Reading the interface of a minibinder against an IPT/TIG domain protein

The starting design is a 74-residue minibinder that rests a loop, a strand and a helix against an IPT/TIG domain-containing protein from Hyphomicrobiales. All structures and binding outcomes here are computational estimates, and none has been measured.

Target sequence, possibly one domain of the protein: MHISFSPMRRDNTLAISKSGDILTINGEAFDFSGLPDGATIPAGEVPCDWIVEPVERIGGDLRLTLILPHGADPSVDVAFPTPLINPPDGPLAIPFDPPPEPMPEVQDEEPADVDG

Starting binder: GPPLRMPILSFPDTPNSPIYARFSAKGGRLRARAVRVDARGRRSPAVVSRRLRRKIRESAIFSYRFAAAAAALQ

Predicted starting complex, target first:
Amino acid sequence: MHISFSPMRRDNTLAISKSGDILTINGEAFDFSGLPDGATIPAGEVPCDWIVEPVERIGGDLRLTLILPHGADPSVDVAFPTPLINPPDGPLAIPFDPPPEPMPEVQDEEPADVDG
Amino acid sequence: GPPLRMPILSFPDTPNSPIYARFSAKGGRLRARAVRVDARGRRSPAVVSRRLRRKIRESAIFSYRFAAAAAALQ
Repeated sequence: MHISFSPMRRDNTLAISKSGDILTINGEAFDFSGLPDGATIPAGEVPCDWIVEPVERIGGDLRLTLILPHGADPSVDVAFPTPLINPPDGPLAIPFDPPPEPMPEVQDEEPADVDG
Repeated sequence: GPPLRMPILSFPDTPNSPIYARFSAKGGRLRARAVRVDARGRRSPAVVSRRLRRKIRESAIFSYRFAAAAAALQ
């Protein structure tokens, strides 16, 4: 299985796992087993908004592209993500940026009411 | 329940002119209709080789199973 990523500014998150040709996306399983070699499923034919390019089998290998959600300033690893090539079964490692450190709460200047 | 939505599949038969197969399941039968789509989006009847016809038949089975599994999750 060859999973490419298409980075996109989004607030929701992606969690994926696989078992052979079964890809589970945010808890919803899609079984691509039996897709014939040389056949392609156009992106709009899979009922999954995370799949943005055709799903195809080339040389026996399943190939697809998923949205990679990110914040406003993605790192290089998220802006130019490396595909997952033949990853092991189970949960898949997805490029992500750690949440930013919380901004210090802006303290108002000392209250002007010292005269009152 | 809603009708089974079977995905359309495409096959790169010739450069820039793929064949698309639409599938349906009616009366307990799987049916396939194949058309060729040119670079301008024009559709014409597909003349398919024996090898491609076999792949289209396998694709009908896949398309049915894929749609049935998705419907079971709804």

The binder's loop meets target Glu45 through a salt bridge from Arg5, packing from Pro7 and a backbone hydrogen bond from Ile8. In its first strand, Leu9 touches target Leu35 and Ile41, Ser10 pairs backbones with target Thr40, and Phe11 lies against target Ala39. Along its helix, Lys55 hydrogen-bonds to the backbone of target Asp37, and Ser59 touches target Pro36. Binder Phe62 covers target Phe32 through Leu35 and Ile41, binder Phe66 covers target Phe30 through Phe32, Val46 and Pro47, and binder Leu73 reaches target Glu28.

Each step mutates the parent, meaning the best binder so far. Step 1 combines Arg5Thr, Pro7Tyr and Lys55Asn, and predicted affinity decreases. The variant cannot be placed reliably, so its contacts are unknown. Threonine cannot keep the salt bridge to target Glu45, tyrosine removes proline's restraint on the loop, and asparagine may be too short to reach target Asp37. Any of these could contribute.

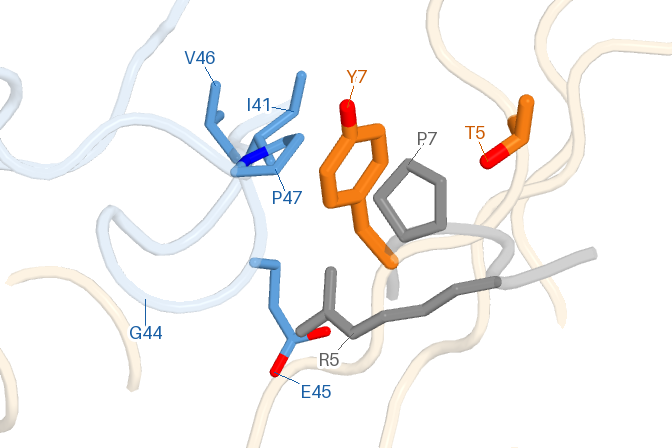
Binder Pro7Tyr and Arg5Thr near target Ile41 and Gly44 through Pro47, with old side chains gray, new ones orange and target residues blue. Throughout, dashed lines are the polar contacts of just the one model drawn; the description keeps to bonds found in a majority of the models.

Step 2, Ser10Arg in the first strand, is predicted to boost binding. The backbone hydrogen bond with target Thr40 persists, and the residue now also packs against that threonine. Arginine has a long hydrocarbon stem beneath its charge, which probably supplies contact that serine is too small to make. This variant becomes the parent.

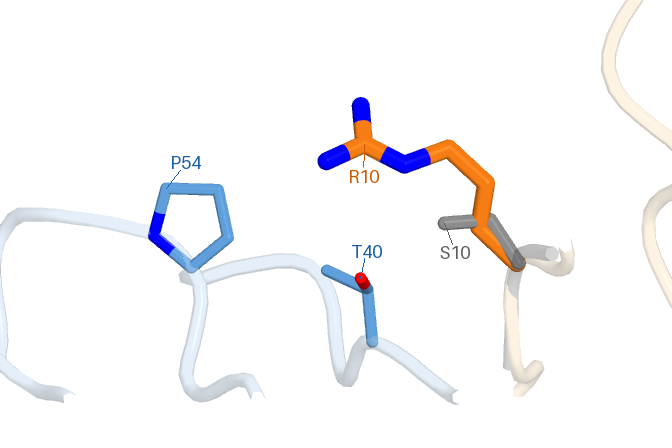
Binder Ser10Arg with target Thr40 and Pro54.

Step 3 makes Arg10Phe, Phe62Leu and Phe66Leu together, and the result is expected to be a much weaker binder. No dependable bound arrangement emerges. The parent's two helix rings cover a largely hydrophobic patch, which smaller leucines may fill poorly, but this step cannot separate their effect from the strand mutation.

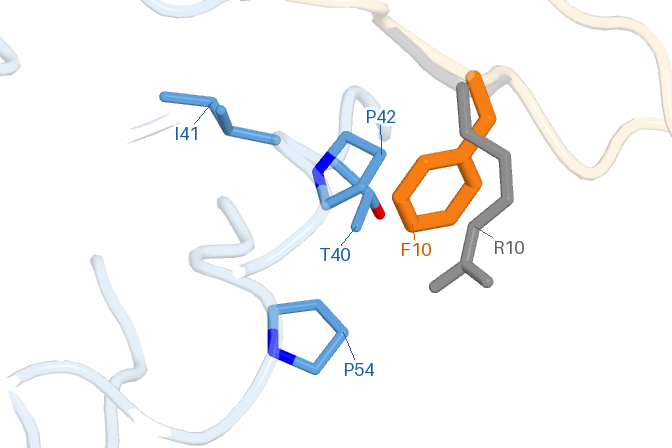
Binder Arg10Phe, overlaid on the parent's pose, with target Thr40, Ile41, Pro42 and Pro54.

In step 4, Leu73Gln near the end of the helix, predicted affinity increases. Leucine only leans on target Glu28. Glutamine keeps that contact, adds one with target Ala29 and hydrogen-bonds to its backbone. An amide plausibly suits this spot because the target strand offers a polar backbone group that leucine cannot satisfy. Gln73 is carried forward.

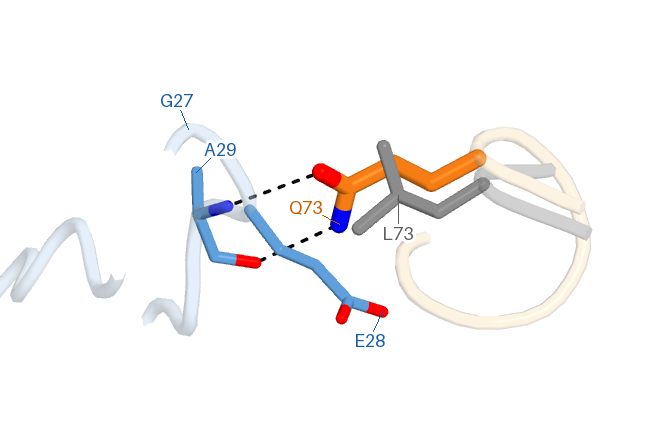
Binder Leu73Gln beside target Gly27, Glu28 and Ala29.

Step 5, Gln73Ser, is predicted to diminish binding. Serine just grazes target Glu28 and loses both the packing and the hydrogen bond at target Ala29. Being polar is apparently insufficient without the length to reach the partner, and the parent keeps glutamine.

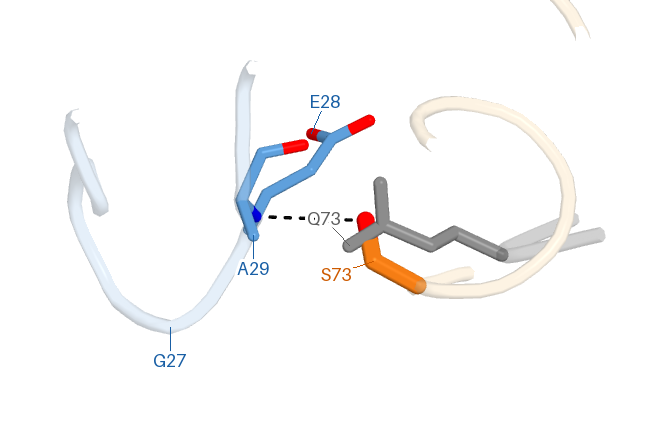
Binder Gln73Ser beside target Gly27, Glu28 and Ala29.

Step 6 puts Pro18Arg into the binder's second strand, and predicted affinity increases greatly. Neither residue makes a lasting contact with the target, so the contacts do not explain the gain. Proline lacks a backbone NH and often fits strands badly, making an effect on the binder's own fold one possibility. Arg18 joins the parent.

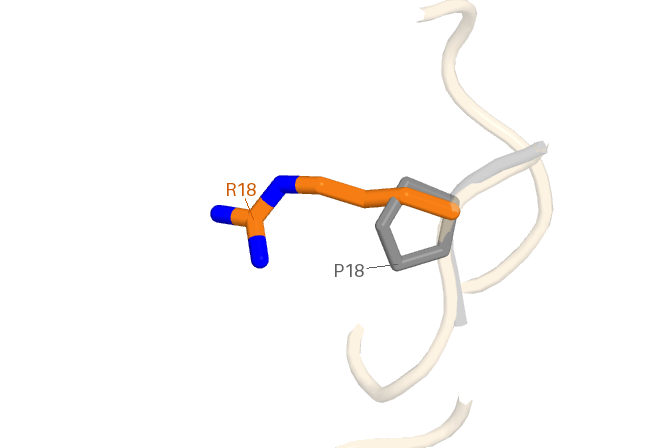
Binder Pro18Arg, with no target residue near enough to be drawn.

With Ala70Gln in the helix, step 7 is expected to give a stronger binder. Alanine has no consistent target contact, whereas glutamine lies against target Phe30 and hydrogen-bonds to the backbone of target Ala29. The longer side chain seems to bridge a gap to the same strand that binder Gln73 engages. The mutation is kept.

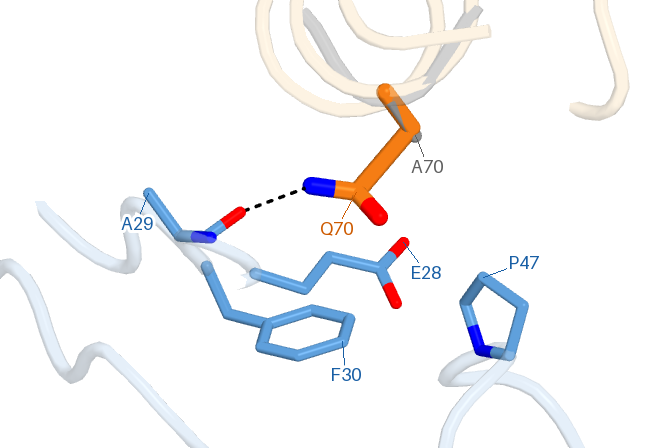
Binder Ala70Gln with target Glu28, Ala29, Phe30 and Pro47.

Step 8, Phe62Gln, is predicted to diminish binding sharply. The parent's ring sits among target Phe32, Ser33, Gly34, Leu35 and Ile41, while the variant has no trustworthy placement. A flexible polar amide is probably a poor substitute here, since burying it against hydrophobic side chains costs its hydrogen bonds to water.

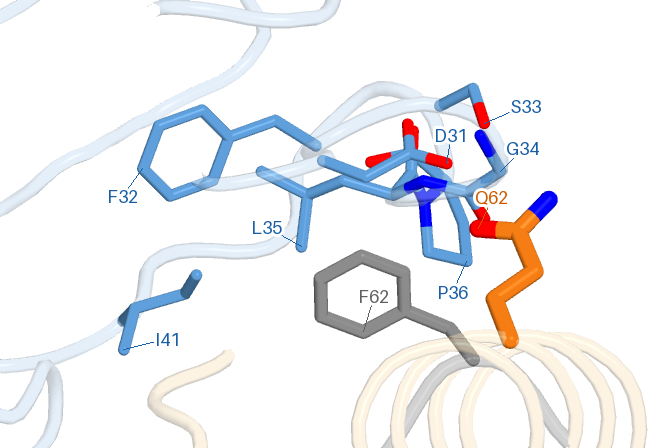
Binder Phe62Gln, overlaid on the parent's pose, with target Asp31 through Pro36 and Ile41.

Step 9 makes Phe66Ile, one helical turn along, and predicted affinity decreases steeply. In the parent, the ring spans target Phe30, Asp31, Phe32 and Val46; isoleucine contacts only target Pro47. Neighbors shift too: binder Gln70 loses its hydrogen bond to target Ala29, and binder Phe62 loses target Ser33. Isoleucine is hydrophobic, so the missing quality is likely the ring's reach and flat shape.

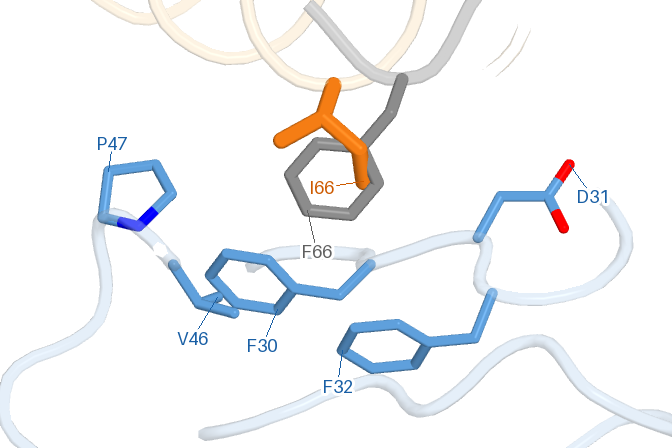
Binder Phe66Ile among target Phe30, Asp31, Phe32, Val46 and Pro47.

The Gln73His variant of step 10 is expected to be a weaker binder. Like serine, histidine only brushes target Glu28 and gives up the packing and hydrogen bond at target Ala29. It can form hydrogen bonds, but its rigid ring may be unable to aim them as glutamine does.

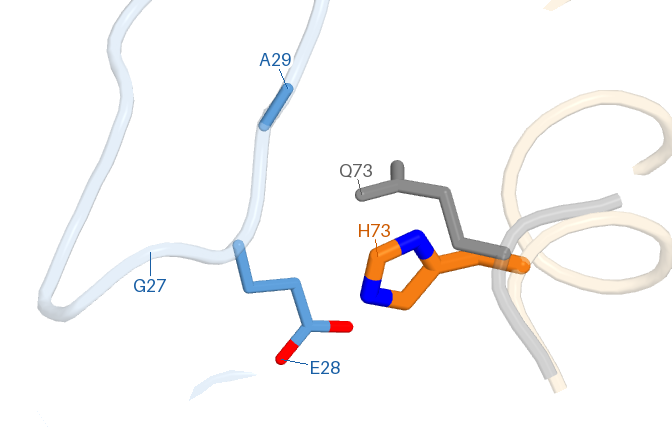
Binder Gln73His beside target Gly27, Glu28 and Ala29.

Step 11 changes the helix with Lys55Glu, Ser59Arg and Phe62Ile, a combination predicted to diminish binding greatly. The modelled complex is too uncertain to read. Glutamate cannot donate lysine's hydrogen bond and may be repelled by target Asp37, arginine may crowd target Pro36, and isoleucine removes the ring beside target Leu35. Their separate contributions remain unknown.

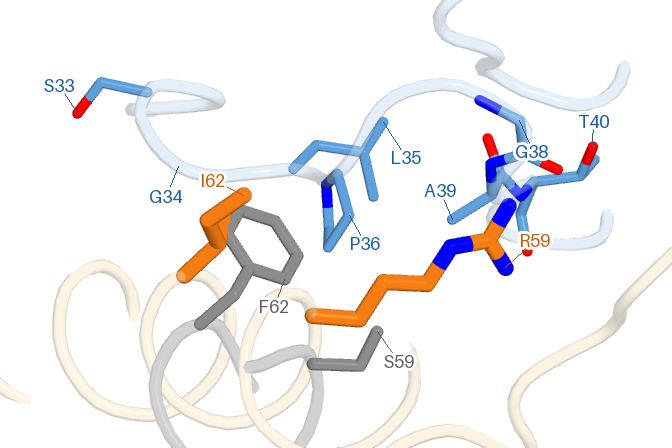
Binder Phe62Ile and Ser59Arg, overlaid on the parent's pose, with target Ser33 through Pro36 and Gly38 through Thr40.

Step 12 makes Phe62Leu alone, and predicted affinity decreases by a wide margin. Leucine still meets target Phe32, Gly34 and Leu35 but misses Ser33 and Ile41. Contacts also lapse between binder Leu9 and target Leu35 and between binder Phe66 and target Val46, and binder Gln70 loses its hydrogen bond. A new salt bridge from binder Arg65 to target Asp31 does not compensate. Even a conservative replacement here appears to unsettle the wider interface.

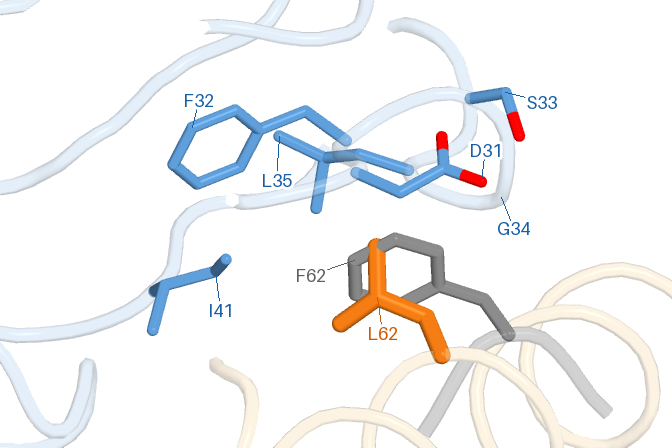
Binder Phe62Leu with target Asp31 through Leu35 and Ile41.

Step 13 brings Tyr20Ile, Phe62Met and Phe66Trp, and is expected to yield a far weaker binder. In the second strand, isoleucine loses tyrosine's faint contact with target Pro42. Methionine misses target Ser33 and Ile41, as leucine does. Tryptophan reaches target Ile41 and Pro47 but leaves Asp31, while binder Gln70 loses target Phe30 and binder Gln73 loses its hydrogen bond. The larger ring may displace the helix, although its effect is not isolated.

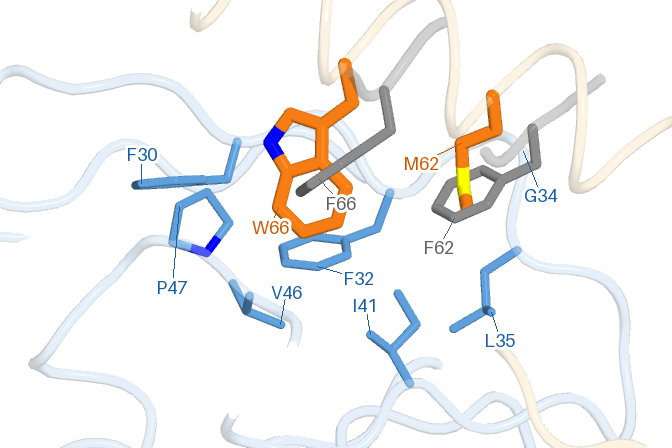
Binder Phe66Trp and Phe62Met with target Phe30, Phe32, Gly34, Leu35, Ile41, Val46 and Pro47.

Phe66Arg, in step 14, is predicted to diminish binding severely. The variant finds no convincing position on the target. Placing a charge where the ring meets target Phe30, Phe32 and Val46 would probably be costly, because those side chains cannot replace the water around it.

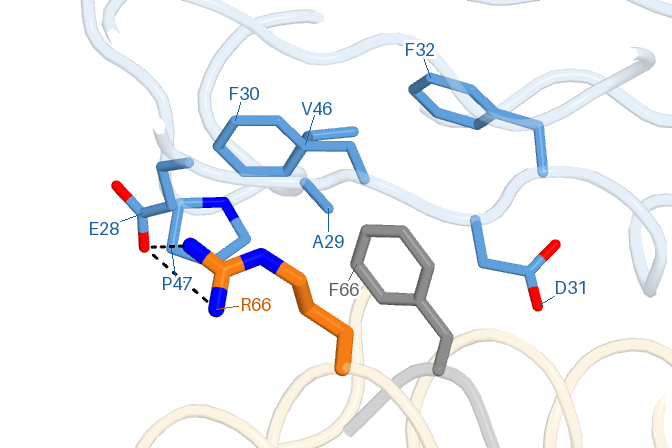
Binder Phe66Arg with target Glu28 through Phe32, Val46 and Pro47.

Step 15 introduces Pro7Lys in the loop, and predicted affinity decreases sharply. Lysine might seem a natural partner for target Glu45, yet it makes no stable contact where proline does. Binder Ile8 also loses its packing and backbone hydrogen bond to that glutamate, and binder Leu9 leaves target Leu35. Proline's rigidity probably holds this segment in place. The parent is still the design from step 7.

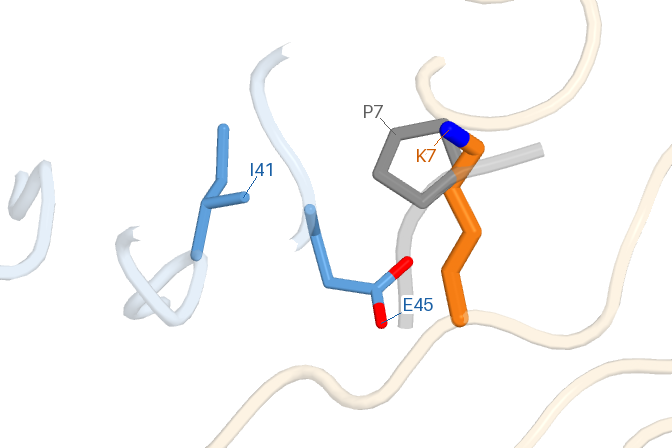
Binder Pro7Lys with target Ile41 and Glu45.

Step 16 combines Leu9Val, Arg10Phe and Ser59Ala, and is predicted to boost binding. Valine touches target Leu35 and Ile41 more lightly than leucine does. Phenylalanine preserves the backbone pairing and packing with target Thr40 and adds Pro42, while alanine firms up a marginal contact with target Pro36. Binder Ile8, Phe11 and Glu58 gain contacts with target Pro42, Gly38 and Pro36, respectively. Nonpolar packing on the two prolines may explain the gain, but no single mutation can be credited. All three are kept.

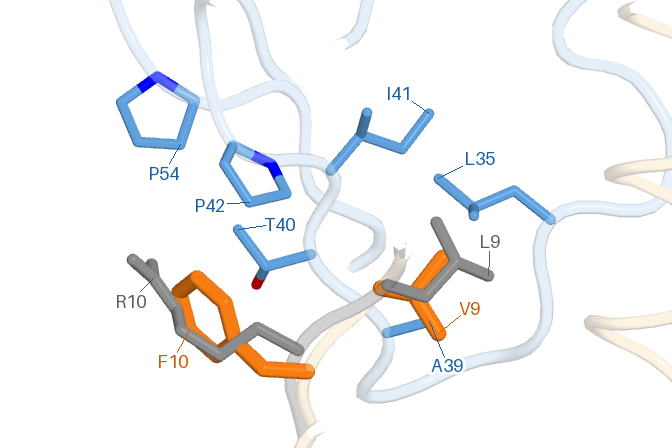
Binder Arg10Phe and Leu9Val with target Leu35, Ala39 through Pro42, and Pro54.

The step 16 design ranks best overall and is expected to be a much stronger binder than the start. It carries Leu9Val, Ser10Phe, Pro18Arg, Ser59Ala, Ala70Gln and Leu73Gln, and its interface is modelled with confidence.

Final binder: GPPLRMPIVFFPDTPNSRIYARFSAKGGRLRARAVRVDARGRRSPAVVSRRLRRKIREAAIFSYRFAAAQAAQQ

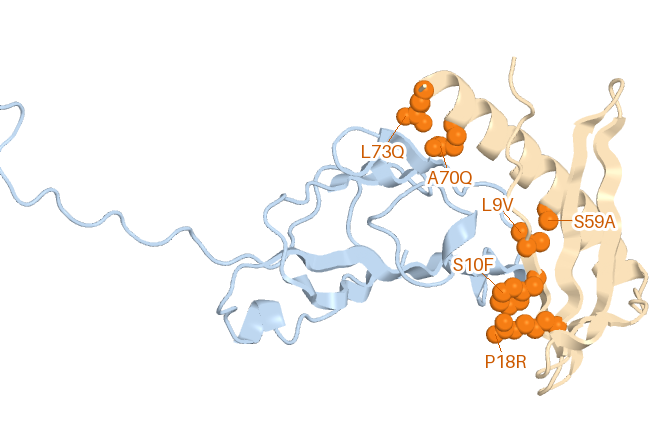
The whole final complex, with the target pale blue, the binder pale orange and side chains that differ from the start as orange spheres.

Against this target, the predictions favor a helix with phenylalanines at binder positions 62 and 66, covering the hydrophobic patch around target Phe30, Phe32, Leu35, Ile41 and Val46. Beside them, they favor glutamines at binder positions 70 and 73, long enough to hydrogen-bond to the backbone of target Ala29. The binder's strand does best paired with target Thr40 and bearing a large side chain at position 10, with binder Pro7 supporting the loop against target Glu45. Binder Arg18 is strongly favored despite having no lasting target contact, while binder Val9, Phe10 and Ala59 are supported only as a set. The predictions argue against aliphatic or polar replacements for either helix ring, serine or histidine at binder position 73, and lysine in place of binder Pro7.